The target is a DUF2922 domain-containing protein from Coprothermobacter, or possibly one domain of it.

Target sequence: MVTLNLSFKTDMDKTMVLRIPDPVMDLTTQQIQEAASAIVVTGVIKSEKLGKPVQLVDANYVERTATDMLP

The binder is a nanobody, numbered sequentially along its chain.

Starting sequence: QVQLVETGGGLVQPGGSLRLSCTASGFTSSTGAETWYRQAPGKQRELVAVIISIIGFMNYTDSVRGRFTISRDNTKNMVYLQMNSLKPEDTAVYYCNVLGSSSWGQGTQVTVSS

Modelled complex:
């Protein structure tokens, strides 16, 4: 399973990680940055604990695999 | 020039469902966000849902989470809001919008009443 993980600095100086399952795999850096800007501008995500995202600080594709070791 | 047309509203009983549709002509953004807002009489317009389809991101205001689903049909260039388990407090005029647009459509009335 692959996720796209977007890490944002928040207005409370904390880190918020958004995990997007089954992402488009061909995204460019610019496309990711533009999508992150839309998340910040629309203000649709907030957490009482973490605050609101204000700046993208990292973006990764994260893949997890499991190998069955028992027949 | 962007023109936004919302359709699919109507009168439904509590617990009912509606699917709203949004078309936007004259404007296409490959990385933009599409949104649904609603405004009840005497209240401020509130954000209901957002989709950023290029990354597959969807989010909702807390009062509708689990009941409403935003989606996009890229083939038809349309945005939808599926509204299930409707409540009287969902009664409002619903508007779609696209990020970067200052224009609003006429909206579509949703009325939930017994």
């Amino acid at each position: 399973m692959v996720t796209l993980n977007l890490s944002f600095k928040t207005d409370m100086d904390k880190t918020m990680v958004l995990r997007i399952p089954d992402p488009v795999m061909d995204l460019t850096t610019q496309q990711i940055q533009e999508a992150a800007s839309a998340i910040v501008v629309t203000g649709v995500i907030k957490s009482e604990k973490l605050g609101k995202p204000v700046q993208l600080v990292d973006a990764n594709y994260v893949e997890r695999t499991a190998t069955d070791m028992l027949p | 020039q962007v023109q936004l047309v919302e359709t699919g509203g109507g009168l439904v009983q509590p617990g009912g469902s509606l699917r709203l549709s949004c078309t936007a002509s004259g404007f296409t953004s490959s990385t933009g966000a599409e949104t649904w807002y609603r405004q009840a009489p005497g209240k401020q317009r509130e954000l209901v849902a957002v989709i950023i389809s290029i990354i597959g991101f969807m989010n909702y205001t807390d009062s509708v989470r689990g009941r409403f689903t935003i989606s996009r049909d890229n083939t038809k260039n349309m945005v939808y809001l599926q509204m299930n388990s409707l409540k009287p407090e969902d009664t409002a005029v619903y508007y779609c919008n696209v990020l970067g647009s200052s224009s609003w459509g006429q909206g579509t009335q949703v009325t939930v009443s017994s």

The target's site combines a helical stretch from Gln30 to Thr42, strand residues including Leu18 and Ile20, and loop residues including Leu27, Val44 and Ile45. It is mostly hydrophobic, with polar side chains along the helix.

Every structure and binding outcome here is a prediction from computed complexes, with nothing measured. Each variant adds swaps to the template, the best design so far.

## Variant 1

Q: Which direction does predicted binding move with F57W?

A: Nowhere; it stays about flat. The binder's Phe57, in CDR2, rests on target Leu18, Ile20 and Ile45. The larger tryptophan reaches Ile39 and Val44 but gives up Ile20, perhaps an even trade. The template is unchanged.

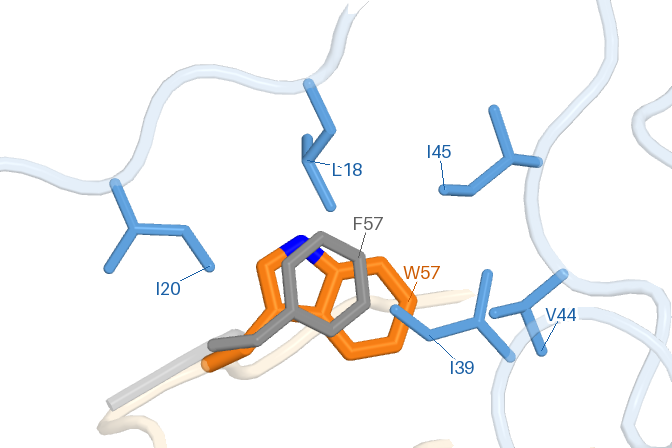
F57W beside target Leu18, Ile20, Ile39, Val44 and Ile45, with the old side chain gray, the new orange and the target blue. The close-ups each come from a single predicted structure, whose polar contacts are dashed; only those that persist from model to model count as bonds in the text.

## Variant 2

Q: Is the T31S/E34W/M58P/G100Y variant predicted to bind the target worse?

A: Yes, worse, and it is dropped. Of these binder residues, only Thr31 in CDR1 has a steady contact, with target Glu34. The variant cannot be placed reliably, so contacts do not identify the cause.

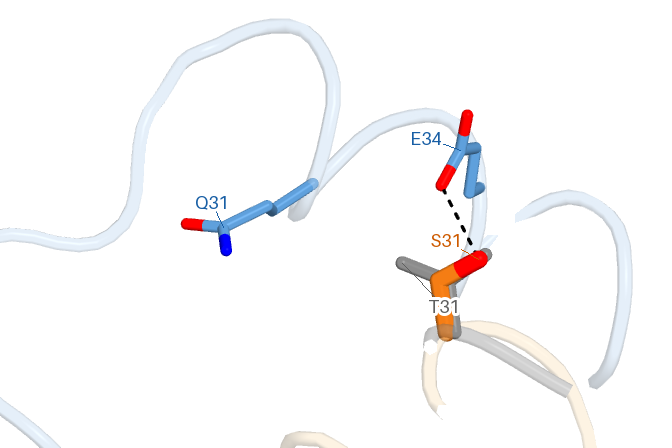
T31S near target Gln31 and Glu34.

## Variant 3

Q: Would you expect S29I/I52L/I54G/L99Y to help this binder engage the target?

A: No, it should hinder engagement. In the template, Ile52 lies against target Ala35, Ala38 and Ile39, and Leu99 in CDR3 against Ala38 and Val41. Both hydrophobic contacts are altered at once, but with no dependable pose, neither swap can be blamed. The template stands.

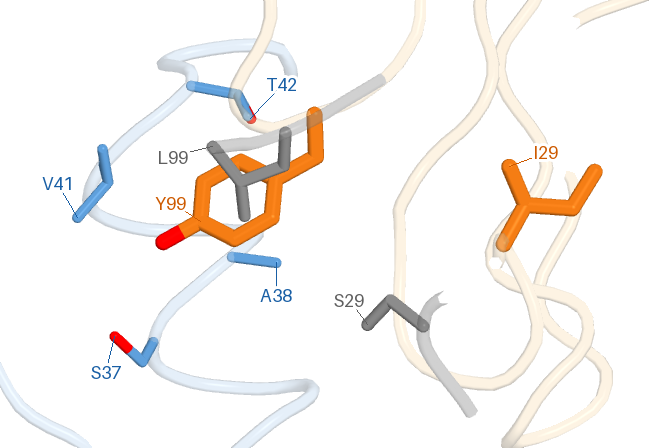
L99Y and S29I, with target Ser37, Ala38, Val41 and Thr42.

## Variant 4

Q: Does the V50G variant retain less predicted affinity than the template?

A: No, it holds far more and becomes the template. Val50 in CDR2 presses on target Val44, which glycine only grazes. Meanwhile the binder's Phe57 gains Val44 and its Ile55 loses Leu27. Removing the side chain may let this version of the loop settle differently, though the contacts hardly explain so large a gain.

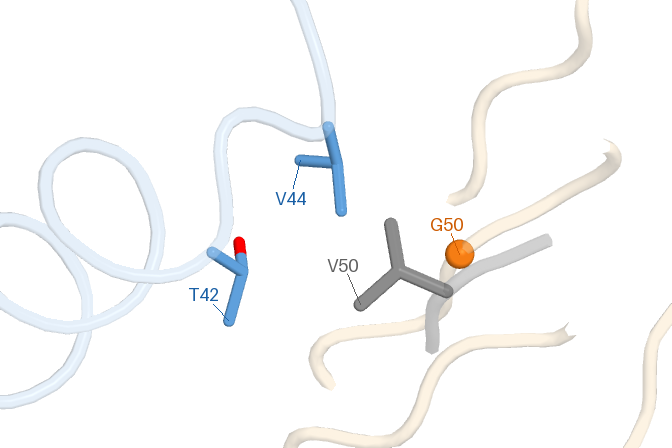
V50G near target Thr42 and Val44.

## Variant 5

Q: Which way does modelled binding move with F57R?

A: Sharply downward, so Phe57 stays. Its ring sits on target Leu18, Val44 and Ile45, whereas the arginine variant has no credible pose. Burying a charge among these hydrophobic side chains is probably costly.

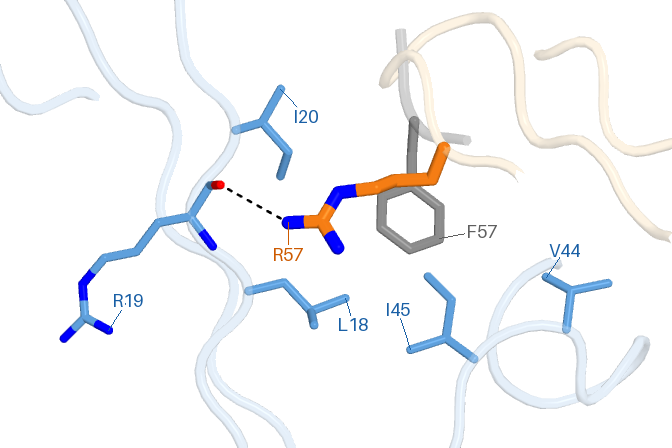
F57R with target Leu18, Arg19, Ile20, Val44 and Ile45.

## Variant 6

Q: Is S30V/T35S/G50A/I55L expected to bind the target worse?

A: Yes, far worse, and it is discarded. Binder positions 30 and 35 lose their faint contacts with the target. Ala50 meets target Val44, and Leu55 keeps isoleucine's partners, Ile20 and Ala35. Elsewhere, Ile52 loses target Ala35 and Phe57 loses Val44. These modest shifts do not single out a cause.

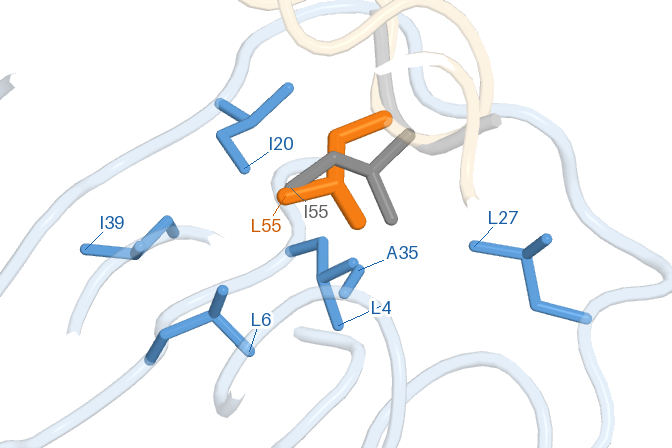
I55L among target Leu4, Leu6, Ile20, Leu27, Ala35 and Ile39.

## Variant 7

Q: Would you expect S30K/A33T/I55L/L99Y to help the binder engage?

A: Yes, it should help, and all four swaps enter the template. Thr33 rests on target Ala38, which alanine only brushed. Tyr99 keeps Ala38 and Val41 and adds Thr42, while the binder's Thr31 gains Ala35. Lys30 and Leu55 make much the same contacts as their predecessors.

Fuller coverage of the helix may be the benefit, but no swap is isolated. Ile52 and Phe57 lose the same contacts as in variant 6, so those losses alone cannot explain that result.

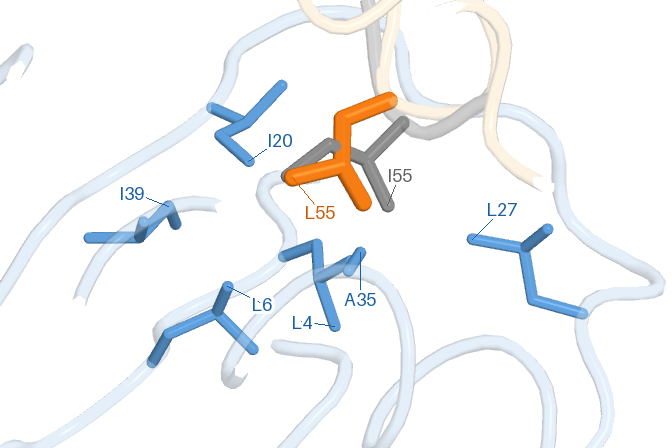
I55L with target Leu4, Leu6, Ile20, Leu27, Ala35 and Ile39.

## Variant 8

Q: Does I52W/I54T/L55W/Y99F retain less computed affinity than the template?

A: Yes, far less, and no reliable pose emerges. The template's Ile52 meets target Ile39, Ile54 meets Leu27 and Gln31, and Leu55 meets Ile20 and Ala35. Two tryptophans may overcrowd this surface, although the other swaps could also contribute. None is kept.

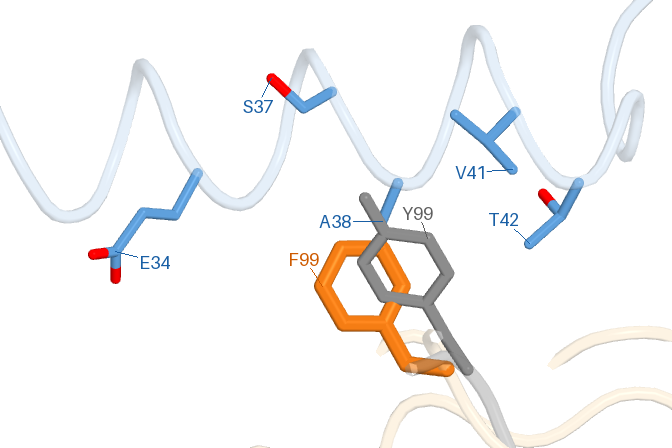
Y99F, laid onto the earlier design's pose, with target Glu34, Ser37, Ala38, Val41 and Thr42.

## Variant 9

Q: In which direction does predicted binding go with T31H/T33I/T35R/Y99I?

A: Steeply downward, leaving the template as it is. Together, the replaced residues cover the target helix from Glu34 to Thr42. Larger side chains in place of three threonines may spoil that fit, but the variant's placement is too uncertain to tell.

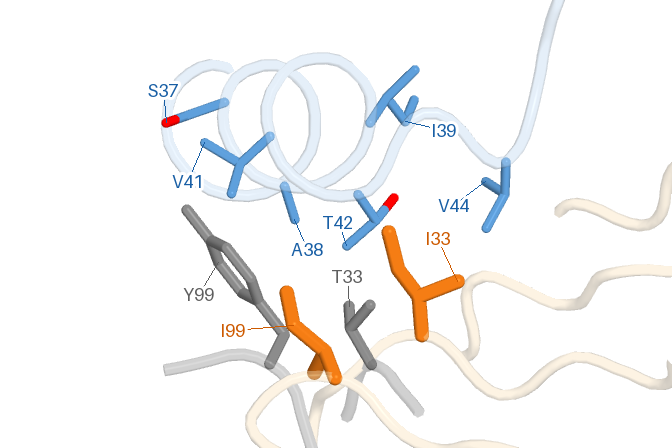
Y99I and T33I, with target Ser37, Ala38, Ile39, Val41, Thr42 and Val44.

## Variant 10

Q: Is the I54Y variant predicted to bind worse?

A: Yes, far worse, so Ile54 remains. Tyrosine keeps isoleucine's contacts with target Leu27 and Gln31 and even adds a hydrogen bond to Gln31. The contacts therefore do not explain the drop; the ring may be too bulky here.

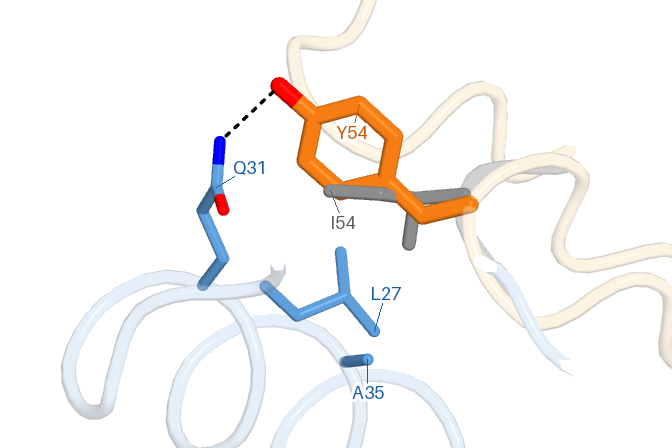
I54Y beside target Leu27, Gln31 and Ala35.

## Variant 11

Q: Would you expect F57W to help the current template engage the target?

A: No, it should hinder engagement, and it is set aside. Tryptophan adds target Ile20 and Val44 to phenylalanine's Leu18 and Ile45, but the binder's Thr35 loses Thr42. Since this swap was neutral in variant 1, its effect seems to depend on the surrounding residues.

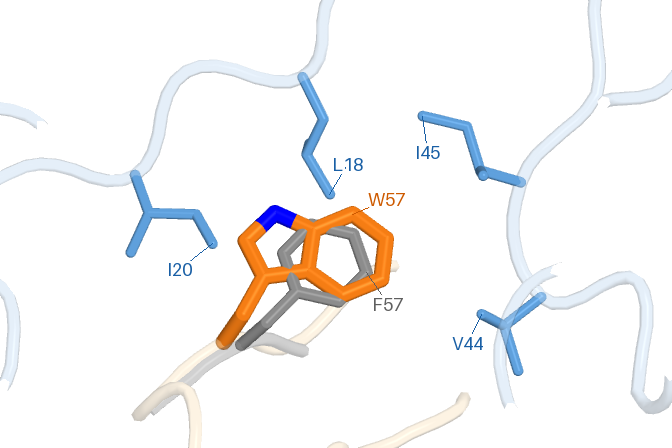
F57W against target Leu18, Ile20, Val44 and Ile45.

## Variant 12

Q: Does I52L/I54L/L55F/N59L retain less modelled affinity than the template?

A: Yes, far less, and it is not kept. The swaps reshape CDR2's hydrophobic face and remove the Asn59 side chain, which hydrogen-bonds to the backbone of target Val44. Hydrophobicity alone is apparently not enough, though without a trustworthy pose the cause stays open.

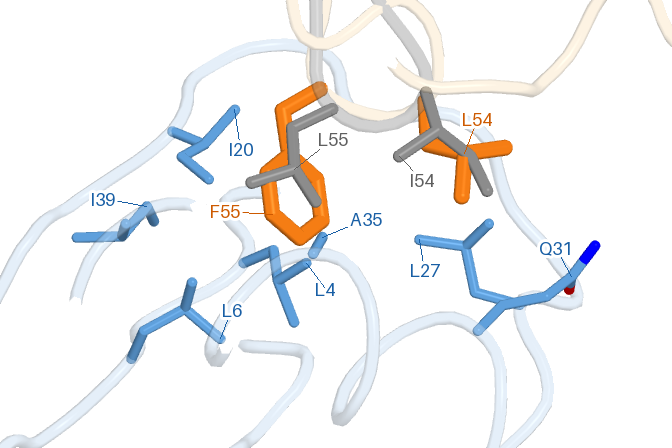
L55F and I54L, with target Leu4, Leu6, Ile20, Leu27, Gln31, Ala35 and Ile39.

## Variant 13

Q: Where does computed binding move with G50R/L55P/F57W/N59E?

A: Far downward, with no convincing pose, so the template holds. Binder positions 50 and 59 both adjoin target Val44 and both become charged, while proline replaces the leucine lying on Ile20 and Ala35. Any of these could plausibly disturb the fit.

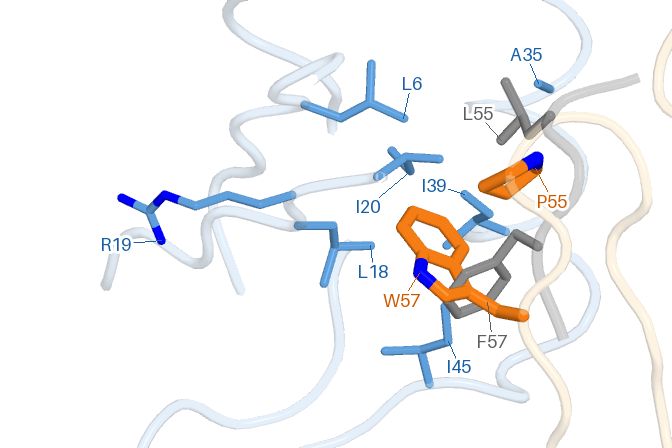
F57W and L55P, with target Leu6, Leu18, Arg19, Ile20, Ala35, Ile39 and Ile45.

## Variant 14

Q: Is T31S/G50V/I54V/F57W expected to bind the target worse?

A: No, better, and it becomes the template. Ser31 keeps threonine's contacts and now hydrogen-bonds to target Glu34 through both side chain and backbone. The binder's Ser29 also bonds to Glu34, and its Lys30 backbone to Gln31 and Glu34.

Val50 returns to target Val44, Val54 keeps Leu27 but releases Gln31, and Trp57 spans Leu18, Ile20, Ile39, Val44 and Ile45. Asn59's hydrogen bond is lost, as are the contacts of Thr35 and Tyr99 with target Thr42. The new polar network may outweigh these losses, but credit belongs to the combination: neither Val50 nor Trp57 was favored on its own earlier.

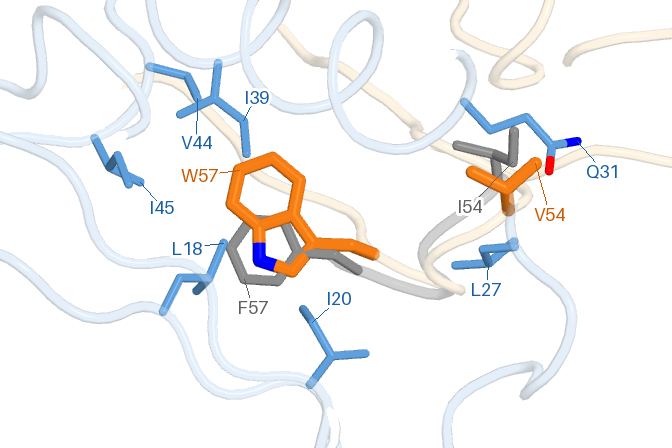
F57W and I54V, with target Leu18, Ile20, Leu27, Gln31, Ile39, Val44 and Ile45.

## Variant 15

Q: Would you expect S31R to help this binder engage the target?

A: No, it should hinder engagement, so Ser31 stays. Arginine might seem a natural partner for target Glu34, yet it merely skims Val24, Leu27 and Gln31. The hydrogen bonds from binder positions 29, 30 and 31 all disappear, suggesting that a small residue lets CDR1 approach the helix closely.

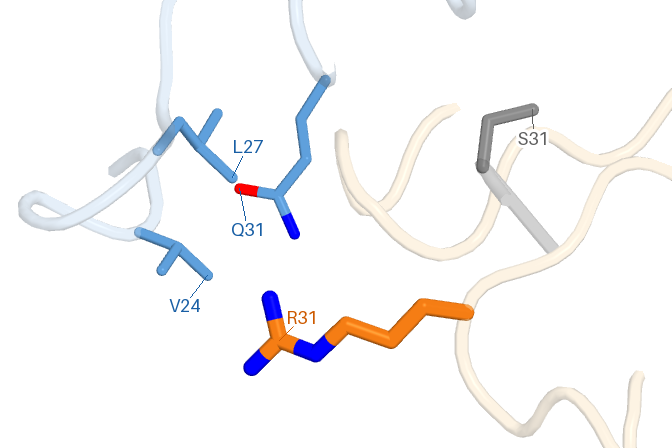
S31R, with the old binder laid onto the new pose, near target Val24, Leu27 and Gln31.

## Variant 16

Q: Does S31D/T33S/V54F/N59D retain less predicted affinity than the template?

A: Yes, far less; it lacks a reliable pose and is dropped. Aspartate at binder position 31 could repel target Glu34, and Phe54 brings a ring to the position facing Leu27, where tyrosine fared poorly. Neither explanation is tested separately here.

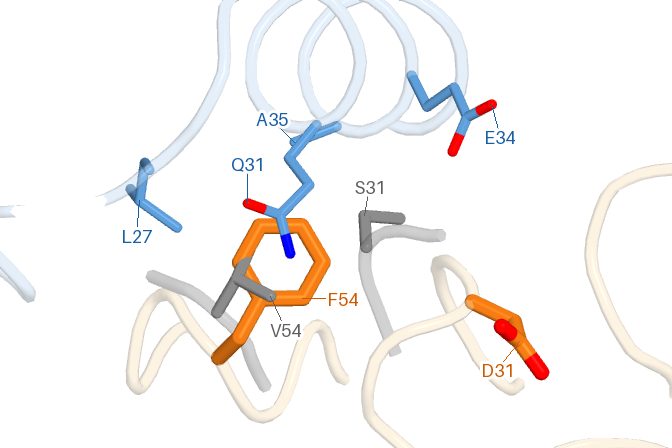
V54F and S31D, with target Leu27, Gln31, Glu34 and Ala35.

## What the target wants

Variant 14 is the best overall, carrying S30K/T31S/A33T/I54V/I55L/F57W/L99Y relative to the start. It is predicted to bind far better than the starting design, with a confidently modelled interface.

Final sequence: QVQLVETGGGLVQPGGSLRLSCTASGFTSKSGTETWYRQAPGKQRELVAVIISVLGWMNYTDSVRGRFTISRDNTKNMVYLQMNSLKPEDTAVYYCNVYGSSSWGQGTQVTVSS

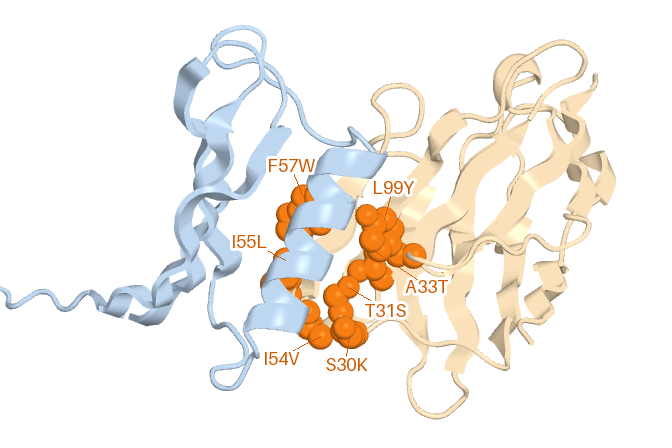
The final complex, with the target pale blue, the binder pale orange and side chains that differ from the start as orange spheres.

The predictions favor a hydrophobic CDR2 flanked by polar contacts to the helix. Binder Ile52, Val54 and Leu55 supply aliphatic side chains for target Ile20, Leu27, Ala35 and Ile39, and an aromatic residue at 57 covers the patch around Leu18 and Ile45. Framework Leu47, together with Val50 and Asn59, meets target Val44. The choices between glycine and valine at 50, and phenylalanine and tryptophan at 57, appear to depend on the rest of the binder.

Along the helix, the models favor a small, hydroxyl-bearing residue at binder position 31, with Ser29, the Lys30 backbone and Ser31 hydrogen-bonding to target Glu34. In CDR3, Tyr99 lies along target Glu34, Ala38 and Val41 and hydrogen-bonds to Ser37.

The clearest things to avoid are arginine at binder positions 31 or 57 and tyrosine at 54, each predicted to weaken binding on its own. Bulky rings at 52 or 55 and charges facing target Val44 are also suspect, though they appear only in combinations.